The starting design is a 74-residue minibinder directed at prefoldin subunit alpha. All structures and binding outcomes described here come from computation, not from measurement.

Target sequence: MDESERELQQLVDALPQYENQVRYWESQLEAISNVRNDVYQAQETIEGMLDSKPGMELLVPVGHSTSLFTKVDDLDRVLVGIGSRVFLETTRTDSLDRLSKRLEGLNEAGRTYSESLEKSKKDYNAVRERAESLSQNRGPN

Starting binder sequence: MRDLSPRTEARLRRVVLQAAQPFFVNATEAEIRARAERRLRQALDIGPRADERADWDEDDVEEFVDRVLEEAAS

The predicted pose of the binder on its target:
């Protein structure tokens, strides 16, 4: 086996590892995007209560596409999760501030993960292109 | 119409359907649609894959939301 054939075999054997790294960062970024959408939903729901008329009805999901018709008794009482399964009762204004800060953190993580994804794609493409070049230099026979 | 992978289609479809879930009983159809479009743009802003990162114009977003909501209603 000459040097070119040995290098091609090594590159081909390594491709799955590089591909897995790309998939890893894609999954991490996807998770960030999903959590960010969840935070936006909470933010817009709480903000919607600011513009609501008295007697505004809400649907509270209780699982399996089933919801209860409810009305909010106190528009200024919000329960927010603060980590480690701990919850804080606070005001609407404070809850919006906390959600905004969480979005800032998710945006920062999103930027960092996007950079890692682009690096992993660059690494994968470099290996794939080198292997392709070595394969093309081999005669068909 | 955008050409999306099955994985991207499923993810963005879920974003639209979650945003369109009735939450305020008196929300109008226009308000629900606007929320779904807004949430779709937010998901695309940090989309992990090329078919999410490509430039989506206003018509692409509206068309995708319309399609998902019509399919869910059938």
């Amino acid at each position: 086996m000459d040097e070119s054939e040995r290098e091609l075999q090594q590159l081909v054997d390594a491709l799955p590892q590089y591909e897995n790294q790309v998939r890893y960062w894609e999954s991490q970024l996807e998770a960030i995007s999903n959590v960010r959408n969840d935070v936006y939903q909470a933010q817009e729901t709480i903000e919607g209560m600011l513009d609501s008329k008295p007697g505004m009805e809400l649907l509270v999901p209780v699982g399996h596409s089933t919801s209860l018709f409810t009305k909010v008794d106190d528009l200024d009482r919000v329960l927010v999760g603060i980590g480690s399964r701990v919850f804080l009762e606070t005001t609407r204004t404070d809850s919006l501030d906390r959600l905004s800060k969480r979005l800032e953190g998710l945006n920062e993580a999103g930027r960092t993960y996007s950079e890692s994804l682009e690096k992993s794609k660059k690494d994968y493409n470099a290996v794939r292109e080198r292997a392709e070049s070595l394969s093309q230099n081999r005669g068909p026979n | 119409m955008r050409d999306l992978s099955p994985r991207t289609e499923a993810r963005l479809r879920r974003v639209v359907l979650q945003a369109a879930q009735p939450f305020f009983v008196n929300a109008t159809e226009a308000e629900i649609r606007a929320r779904a479009e807004r949430r779709l743009r937010q998901a695309l802003d940090i989309g992990p894959r090329a078919d999410e990162r490509a430039d989506w114009d206003e018509d692409d977003v509206e068309e995708f939301v319309d399609r998902v909501l019509e399919e869910a209603a059938s």

The binder lies along a target helix and reaches the neighbouring strands. From its first helix, Arg7 and Arg11 meet target Glu30, Ser33 and Asn34. The loop that follows pairs its backbone with target Glu57 and Leu59, laying Phe24 and Val25 on a largely nonpolar surface. The binder's second helix faces target Arg36, Tyr40, Gln41 and Glu44, and the next loop covers the stretch from target Glu26 to Arg36. Each mutant is compared with the parent sequence, meaning the best design so far.

We begin with R7W/N26F/I46E. Binder Arg7 forms a salt bridge with target Glu30, Asn26 grazes target Met56, and Ile46 rests on target Ile32, Ser33 and Arg36. With these swaps, the binder is predicted to bind far worse. No reliable complex emerges. Losing a charge pair and putting a carboxylate in a packed position could both be costly, but their effects cannot be separated.

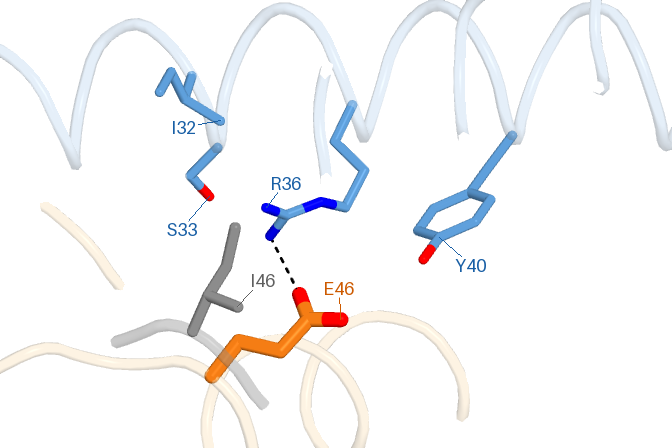
I46E beside target Ile32, Ser33, Arg36 and Tyr40, with the old side chain in gray, the new one in orange and target residues in blue. Here and below, any dashes link polar atoms that lie close in one sampled model; only those that persist from model to model count as bonds in the text.

Next comes Q18H/F23E/R49V. Binder Gln18 brushes target Gln41, Phe23 shares a backbone hydrogen bond with target Leu59, and Arg49 pairs with target Glu26 and Glu30. This mutant underperforms the parent sequence in the prediction. Its placement is uncertain. Glutamate may unsettle the loop at the target's strand, and valine cannot pair with acids, though no one swap can be blamed.

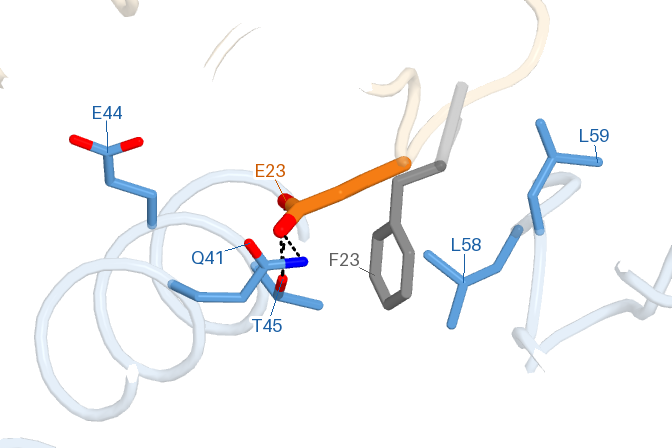
F23E with target Gln41, Glu44, Thr45, Leu58 and Leu59.

Consider R39K. Binder Arg39, in the second helix, lies against target Tyr40 and Gln41, hydrogen-bonds to Gln41 and forms a salt bridge with Glu44. The modelled variant engages the target less strongly than the parent does. It finds no dependable binding position. Since lysine keeps the charge, the shape and hydrogen bonding of arginine's flat tip may matter more than charge alone.

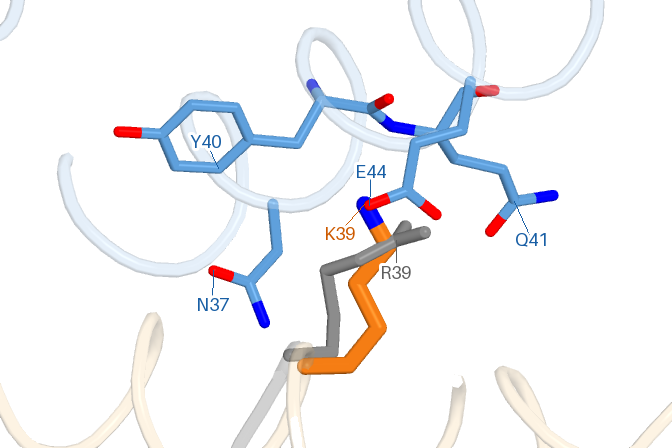
R39K with target Asn37, Tyr40, Gln41 and Glu44.

R39Q replaces the same arginine, which touches target Tyr40, Gln41 and Glu44, with a neutral amide. The swap leaves predicted binding about unchanged, and the parent stays. Gln39 still packs against Tyr40 and Gln41 and now hydrogen-bonds to target Asn37, while binder Arg35, Gln42 and Ala43 gain hydrogen bonds to the target. These additions plausibly offset the lost salt bridge.

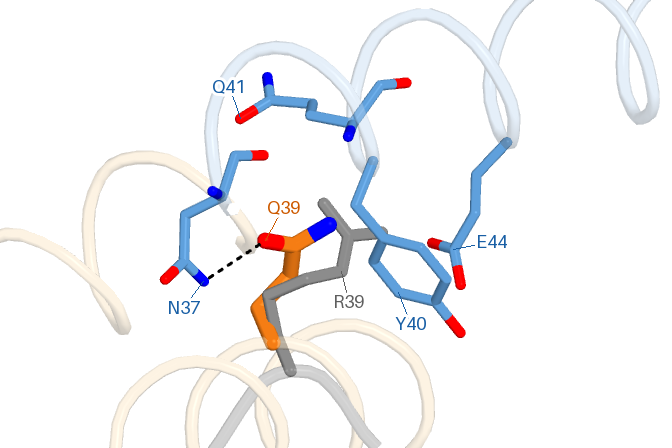
R39Q with target Asn37, Tyr40, Gln41 and Glu44.

R7D reverses the charge of binder Arg7, the partner of target Glu30. If it is made, the binder is expected to bind worse. Asp7 makes no lasting contact, binder Arg11 loses its bond to target Asn34, and binder Ile46 shifts from target Ile32 and Ser33 toward Gly110. A short acid seems poorly suited to this negatively charged end of the site.

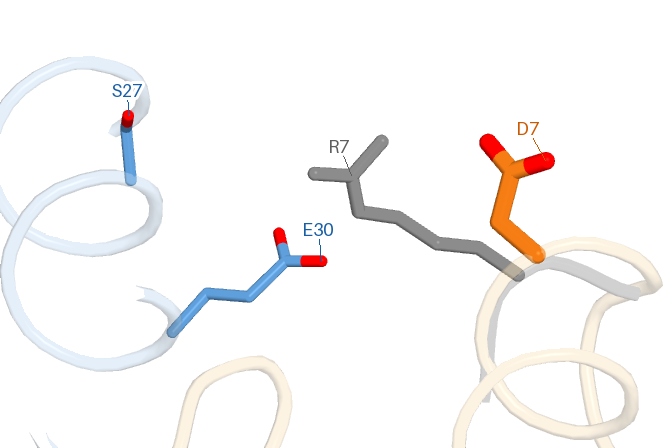
R7D with target Ser27 and Glu30.

Now take R11Y/R35K/D45R. Binder Arg11 leans on target Glu30 and hydrogen-bonds to Ser33 and Asn34. Binder Arg35 skims target Gln41 and Glu44, and Asp45 pairs with target Arg36. The mutant falls far short of the parent in predicted binding. The complex is too uncertain to read. Tyrosine may fit the polar patch badly, and Arg45 would face another arginine, but neither explanation is tested alone.

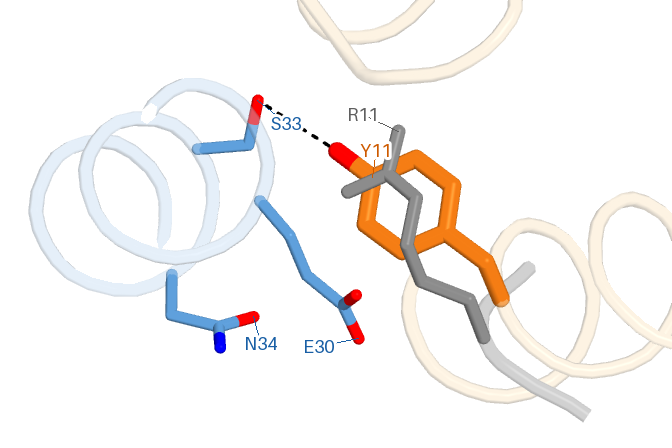
R11Y with target Glu30, Ser33 and Asn34.

R11K/F24W/A43L again changes binder Arg11, beside target Glu30, Ser33 and Asn34. Binder Phe24 sits among target Thr45, Gly48, Met49, Met56 and Leu58, while Ala43 lightly meets target Ser33 and Asn37. This variant is computed to engage the target far less strongly. No convincing arrangement is found. Tryptophan and leucine may crowd their sites, and lysine may not reproduce arginine's hydrogen bonds.

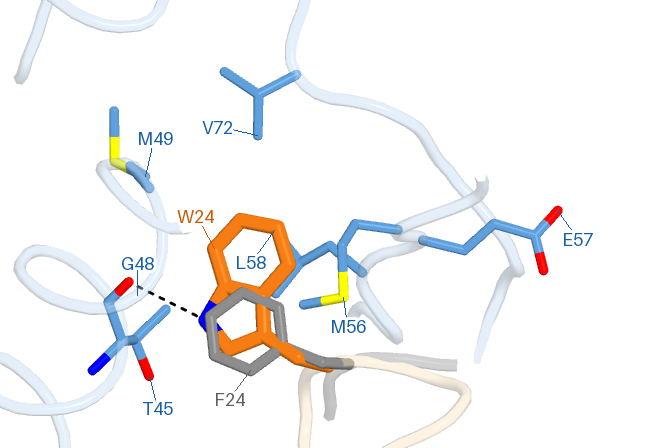
F24W with target Thr45, Gly48, Met49, Met56, Glu57, Leu58 and Val72.

P48N concerns a binder loop proline that nestles against target Glu26, Leu29 and Glu30. The swap greatly weakens predicted binding. The binder no longer docks in a well-defined way. Proline offers a compact nonpolar surface and restricts the backbone, so a flexible, polar asparagine probably sacrifices both packing and loop shape.

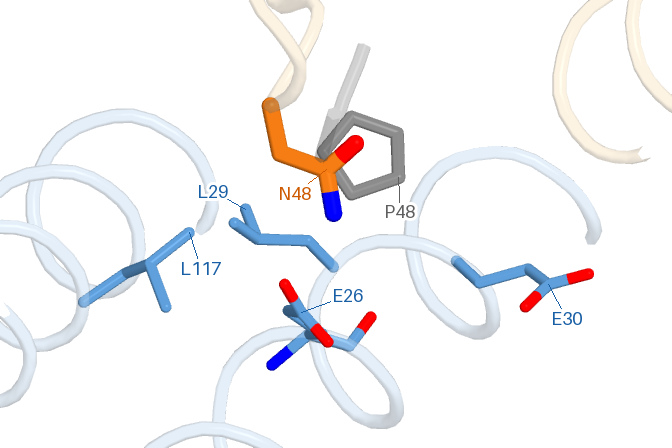
P48N with target Glu26, Leu29, Glu30 and Leu117.

R14M changes a residue in the binder's first helix that has no persistent contact with the target. With methionine there, the binder is predicted to bind worse. Met14 makes no regular contact either, so the contacts do not explain the result. Longer-range attraction between arginine and the acidic target is one possibility.

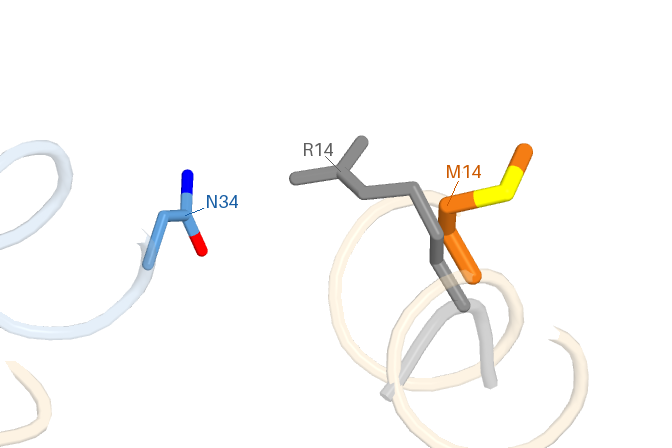
R14M near target Asn34.

In R39Q/R49H/R53Y, binder Arg39 starts against target Tyr40, Gln41 and Glu44, Arg49 pairs with target Glu26 and Glu30, and Arg53 hydrogen-bonds to target Ser114. The mutant is predicted to outbind the parent, and it becomes the new parent sequence. Gln39 again bonds to target Asn37, His49 rests on Glu26 without the salt bridges, and Tyr53 has no stable partner. Binder Val15 now meets target Asn37, and the Ile46 backbone bonds to target Ser33. Since R39Q alone makes little difference, the gain presumably involves one or both loop swaps, perhaps by letting the binder settle differently.

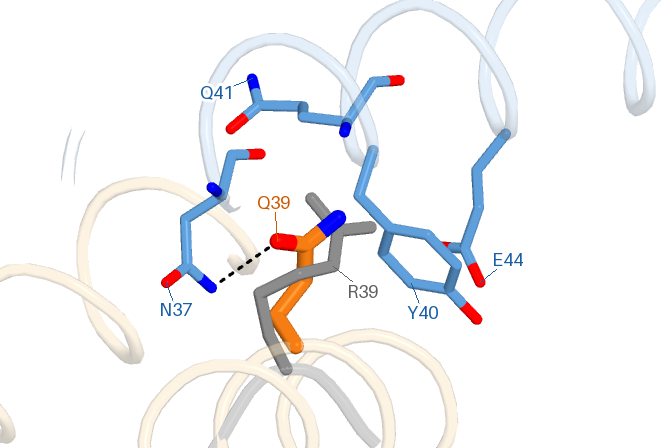
R39Q with target Asn37, Tyr40, Gln41 and Glu44.

On this background we examine V15L/V25T/R35K. Binder Val15 touches target Asn37, and Arg35 just reaches target Glu44 and Thr45. Binder Val25 pairs its backbone with target Glu57 and packs against that residue, Leu58, Leu59 and Phe69. The modelled variant engages the target far less strongly than its parent. Leu15 still meets Asn37 and Lys35 remains peripheral. Thr25 adds a hydrogen bond to Glu57 but loses Leu58, and binder Gln39 stops packing against target Gln41. A hydroxyl on a nonpolar surface, or extra bulk at position 15, could be responsible.

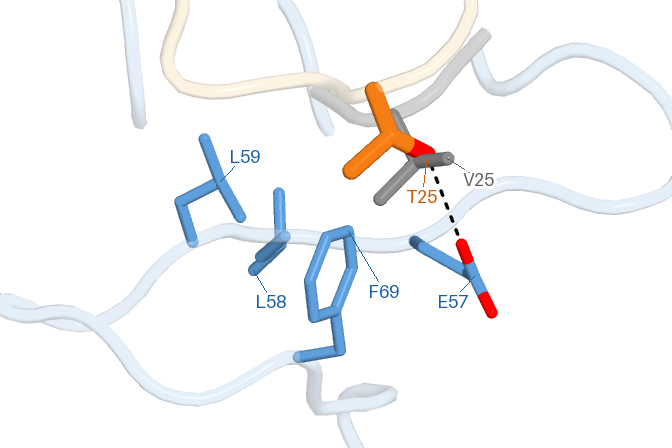
V25T with target Glu57, Leu58, Leu59 and Phe69.

D45V removes the binder carboxylate that pairs with target Arg36. Predicted binding stays about the same, so the parent is kept. Val45 packs against Arg36 instead, and binder Val15 loses touch with target Asn37. Arginine has a nonpolar stem as well as a charged tip, and contact with that stem may be worth about as much as the salt bridge.

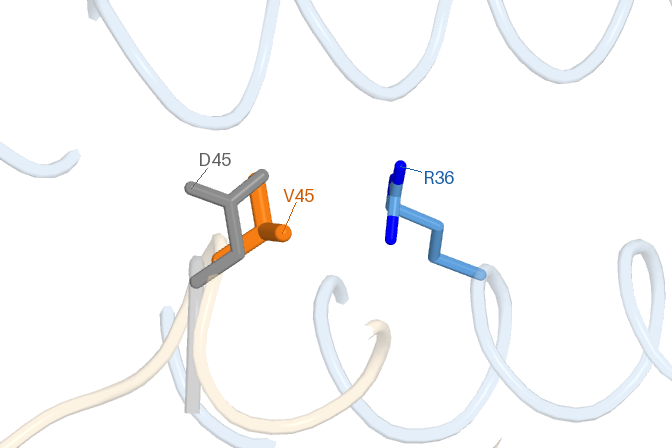
D45V with target Arg36.

V25E/D45E/H49D alters binder Val25 on the target's strands, Asp45 opposite target Arg36, and His49 on target Glu26. If these swaps are made, the binder is expected to bind worse. Glu45 preserves the salt bridge, but Asp49 comes away from the target. Glu25 keeps its backbone bond while losing target Leu58 and Leu59 and bringing its charge close to Glu57. Binder Phe24 also loses target Thr45. Repulsion and poorer packing are likely contributors, in unknown shares.

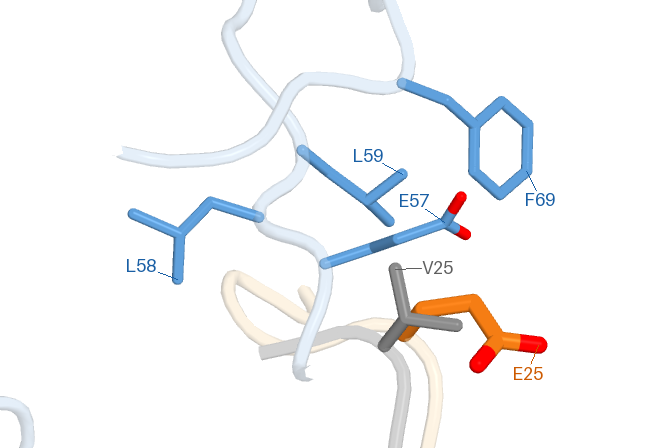
V25E with target Glu57, Leu58, Leu59 and Phe69.

V15A trims the binder valine that lies against target Asn37. This mutant outbinds the parent in the prediction, and the swap is carried forward. Ala15 hardly reaches Asn37, but its neighbours gain contacts. Binder Arg14 packs against target Asn34 and forms a salt bridge with Asp38, and binder Gln18 hydrogen-bonds to Asp38. The smaller side chain probably lets the first helix settle closer, showing how a swap can act through the residues around it.

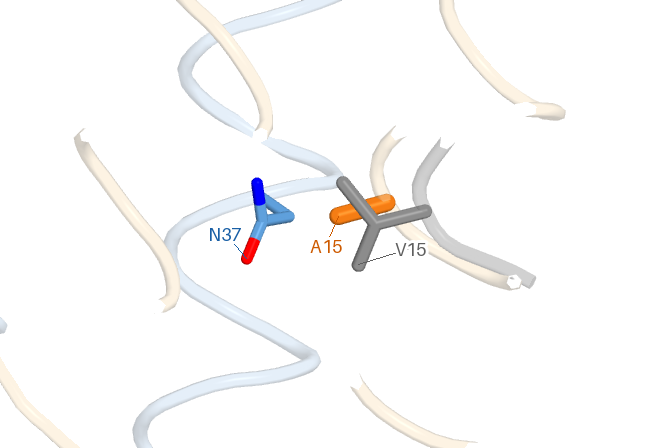
V15A with target Asn37.

Q42H changes a binder glutamine that lies on target Tyr40 and hydrogen-bonds to target Arg36 through both backbone and side chain. The variant is predicted to engage the target more strongly, and it becomes the parent sequence. His42 keeps the backbone bond and the Tyr40 contact but not the side-chain bond. Binder Arg38 loses contact with target Tyr40, and Gln39 gives up a hydrogen bond to target Asn37. These losses do not explain a gain, although a flat histidine ring may suit the tyrosine better.

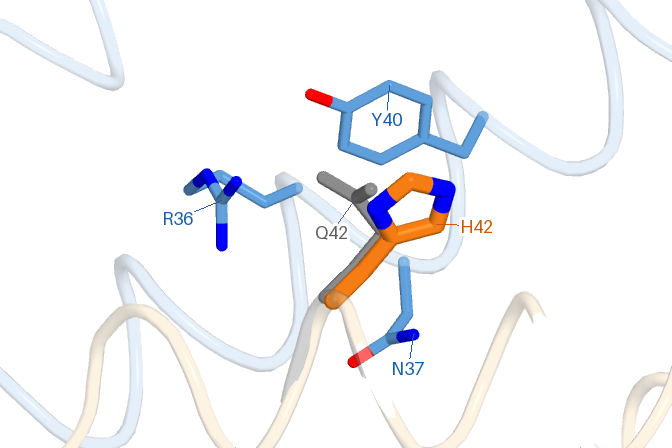
Q42H with target Arg36, Asn37 and Tyr40.

R38K replaces a binder arginine that both packs against target Glu44 and forms a salt bridge with it. The swap leaves computed binding essentially unchanged and is not adopted. Lys38 retains the salt bridge without the packing. Here, in contrast to position 39, lysine seems able to do what is needed.

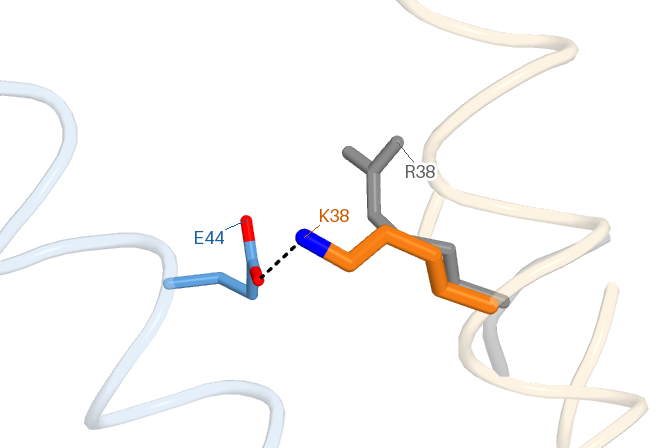
R38K with target Glu44.

Turn to F24T/R35K/P48F. Binder Phe24 fills the patch around target Gly48, Met49, Met56 and Leu58. Binder Arg35 now pairs with target Glu44, and Pro48 sits on target Glu26, Leu29 and Glu30. With these swaps, the binder is predicted to bind far worse. Thr24 only skims the strand, and Lys35 trades the salt bridge for a hydrogen bond to target Gln41. Phe48 keeps proline's partners and adds target Leu117, while the binder's Ile46 backbone loses its bond to target Ser33. Emptying the nonpolar patch is a plausible cause, though the other swaps may contribute.

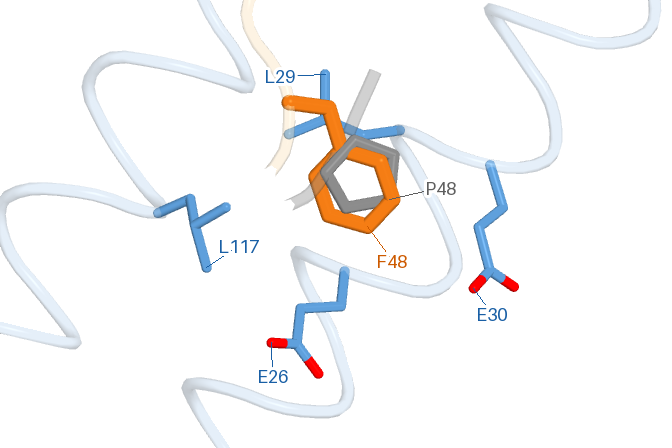
P48F with target Glu26, Leu29, Glu30 and Leu117.

R11D puts an acid in place of binder Arg11, which in this parent hydrogen-bonds to target Ser33. The mutant falls well below the parent, a large loss in predicted binding. Asp11 sits close to the like charge of target Glu30, and binder Arg14 and Gln18 lose their contacts with target Asp38, Arg14 also leaving Asn34. Repulsion appears to displace the first helix, spreading the cost beyond one residue.

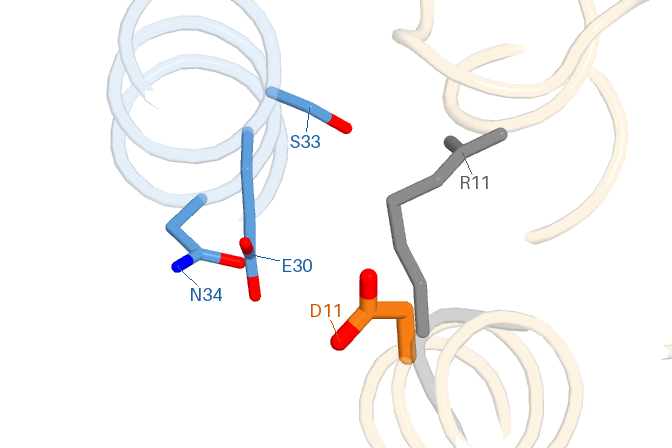
R11D with target Glu30, Ser33 and Asn34.

G47V adds a side chain to a binder loop glycine that lies lightly against target Leu29 and Ser33. The modelled variant engages the target less strongly than the parent. Val47 only brushes target Ser114. Binder Ile46 exchanges its backbone bond to target Ser33 for packing, and Pro48 loses target Glu26. Glycine probably permits a loop shape that branched valine disturbs.

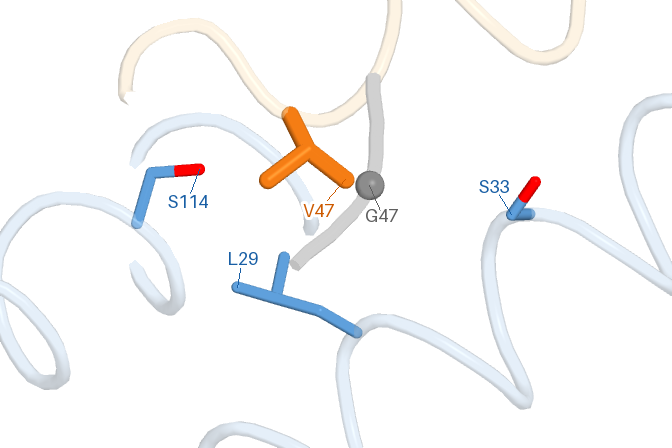
G47V with target Leu29, Ser33 and Ser114.

The best design overall carries V15A/R39Q/Q42H/R49H/R53Y. It is predicted to bind far better than the starting design, with a confidently modelled interface.

Final binder sequence: MRDLSPRTEARLRRAVLQAAQPFFVNATEAEIRARAERQLRHALDIGPHADEYADWDEDDVEEFVDRVLEEAAS

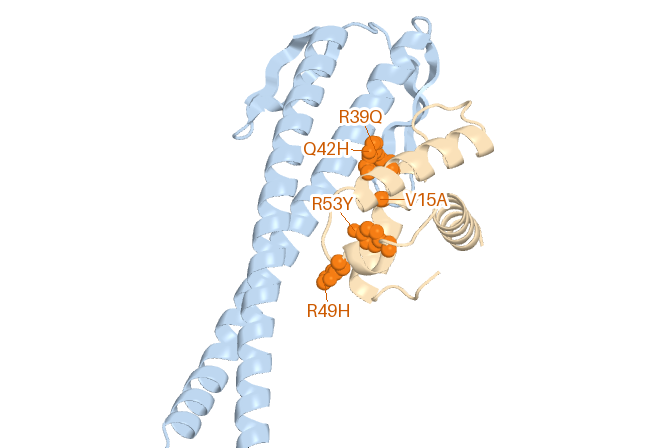
The whole final complex, with the target in pale blue, the binder in pale orange and the side chains that differ from the start as orange spheres.

What does this target want from a binder? Along the binder's first helix, the predictions favor arginines at positions 7, 11 and 14, facing the target's Glu30, Ser33 and Asp38. They also favor a small residue at 15, which appears to let Arg14 and Gln18 reach that aspartate. Acids at 7 or 11 are to be avoided.

At the target's strands, the favored binder keeps the backbone pairing of Phe23 with target Leu59 and the nonpolar packing of Phe24 and Val25. Every mutant altering these residues fares worse in the predictions, although each also carries other swaps.

In the binder's second helix, the predictions favor glutamine or arginine over lysine at 39, and histidine at 42 against target Tyr40. Position 38 accepts either arginine or lysine opposite target Glu44, and position 45 accepts aspartate or valine against target Arg36. In the following loop, they favor keeping Gly47 and Pro48, with Ile46 packed beside them and His49 and Tyr53 supported only as part of a combination. Throughout, close fit and loop shape appear to count for more than preserving every salt bridge.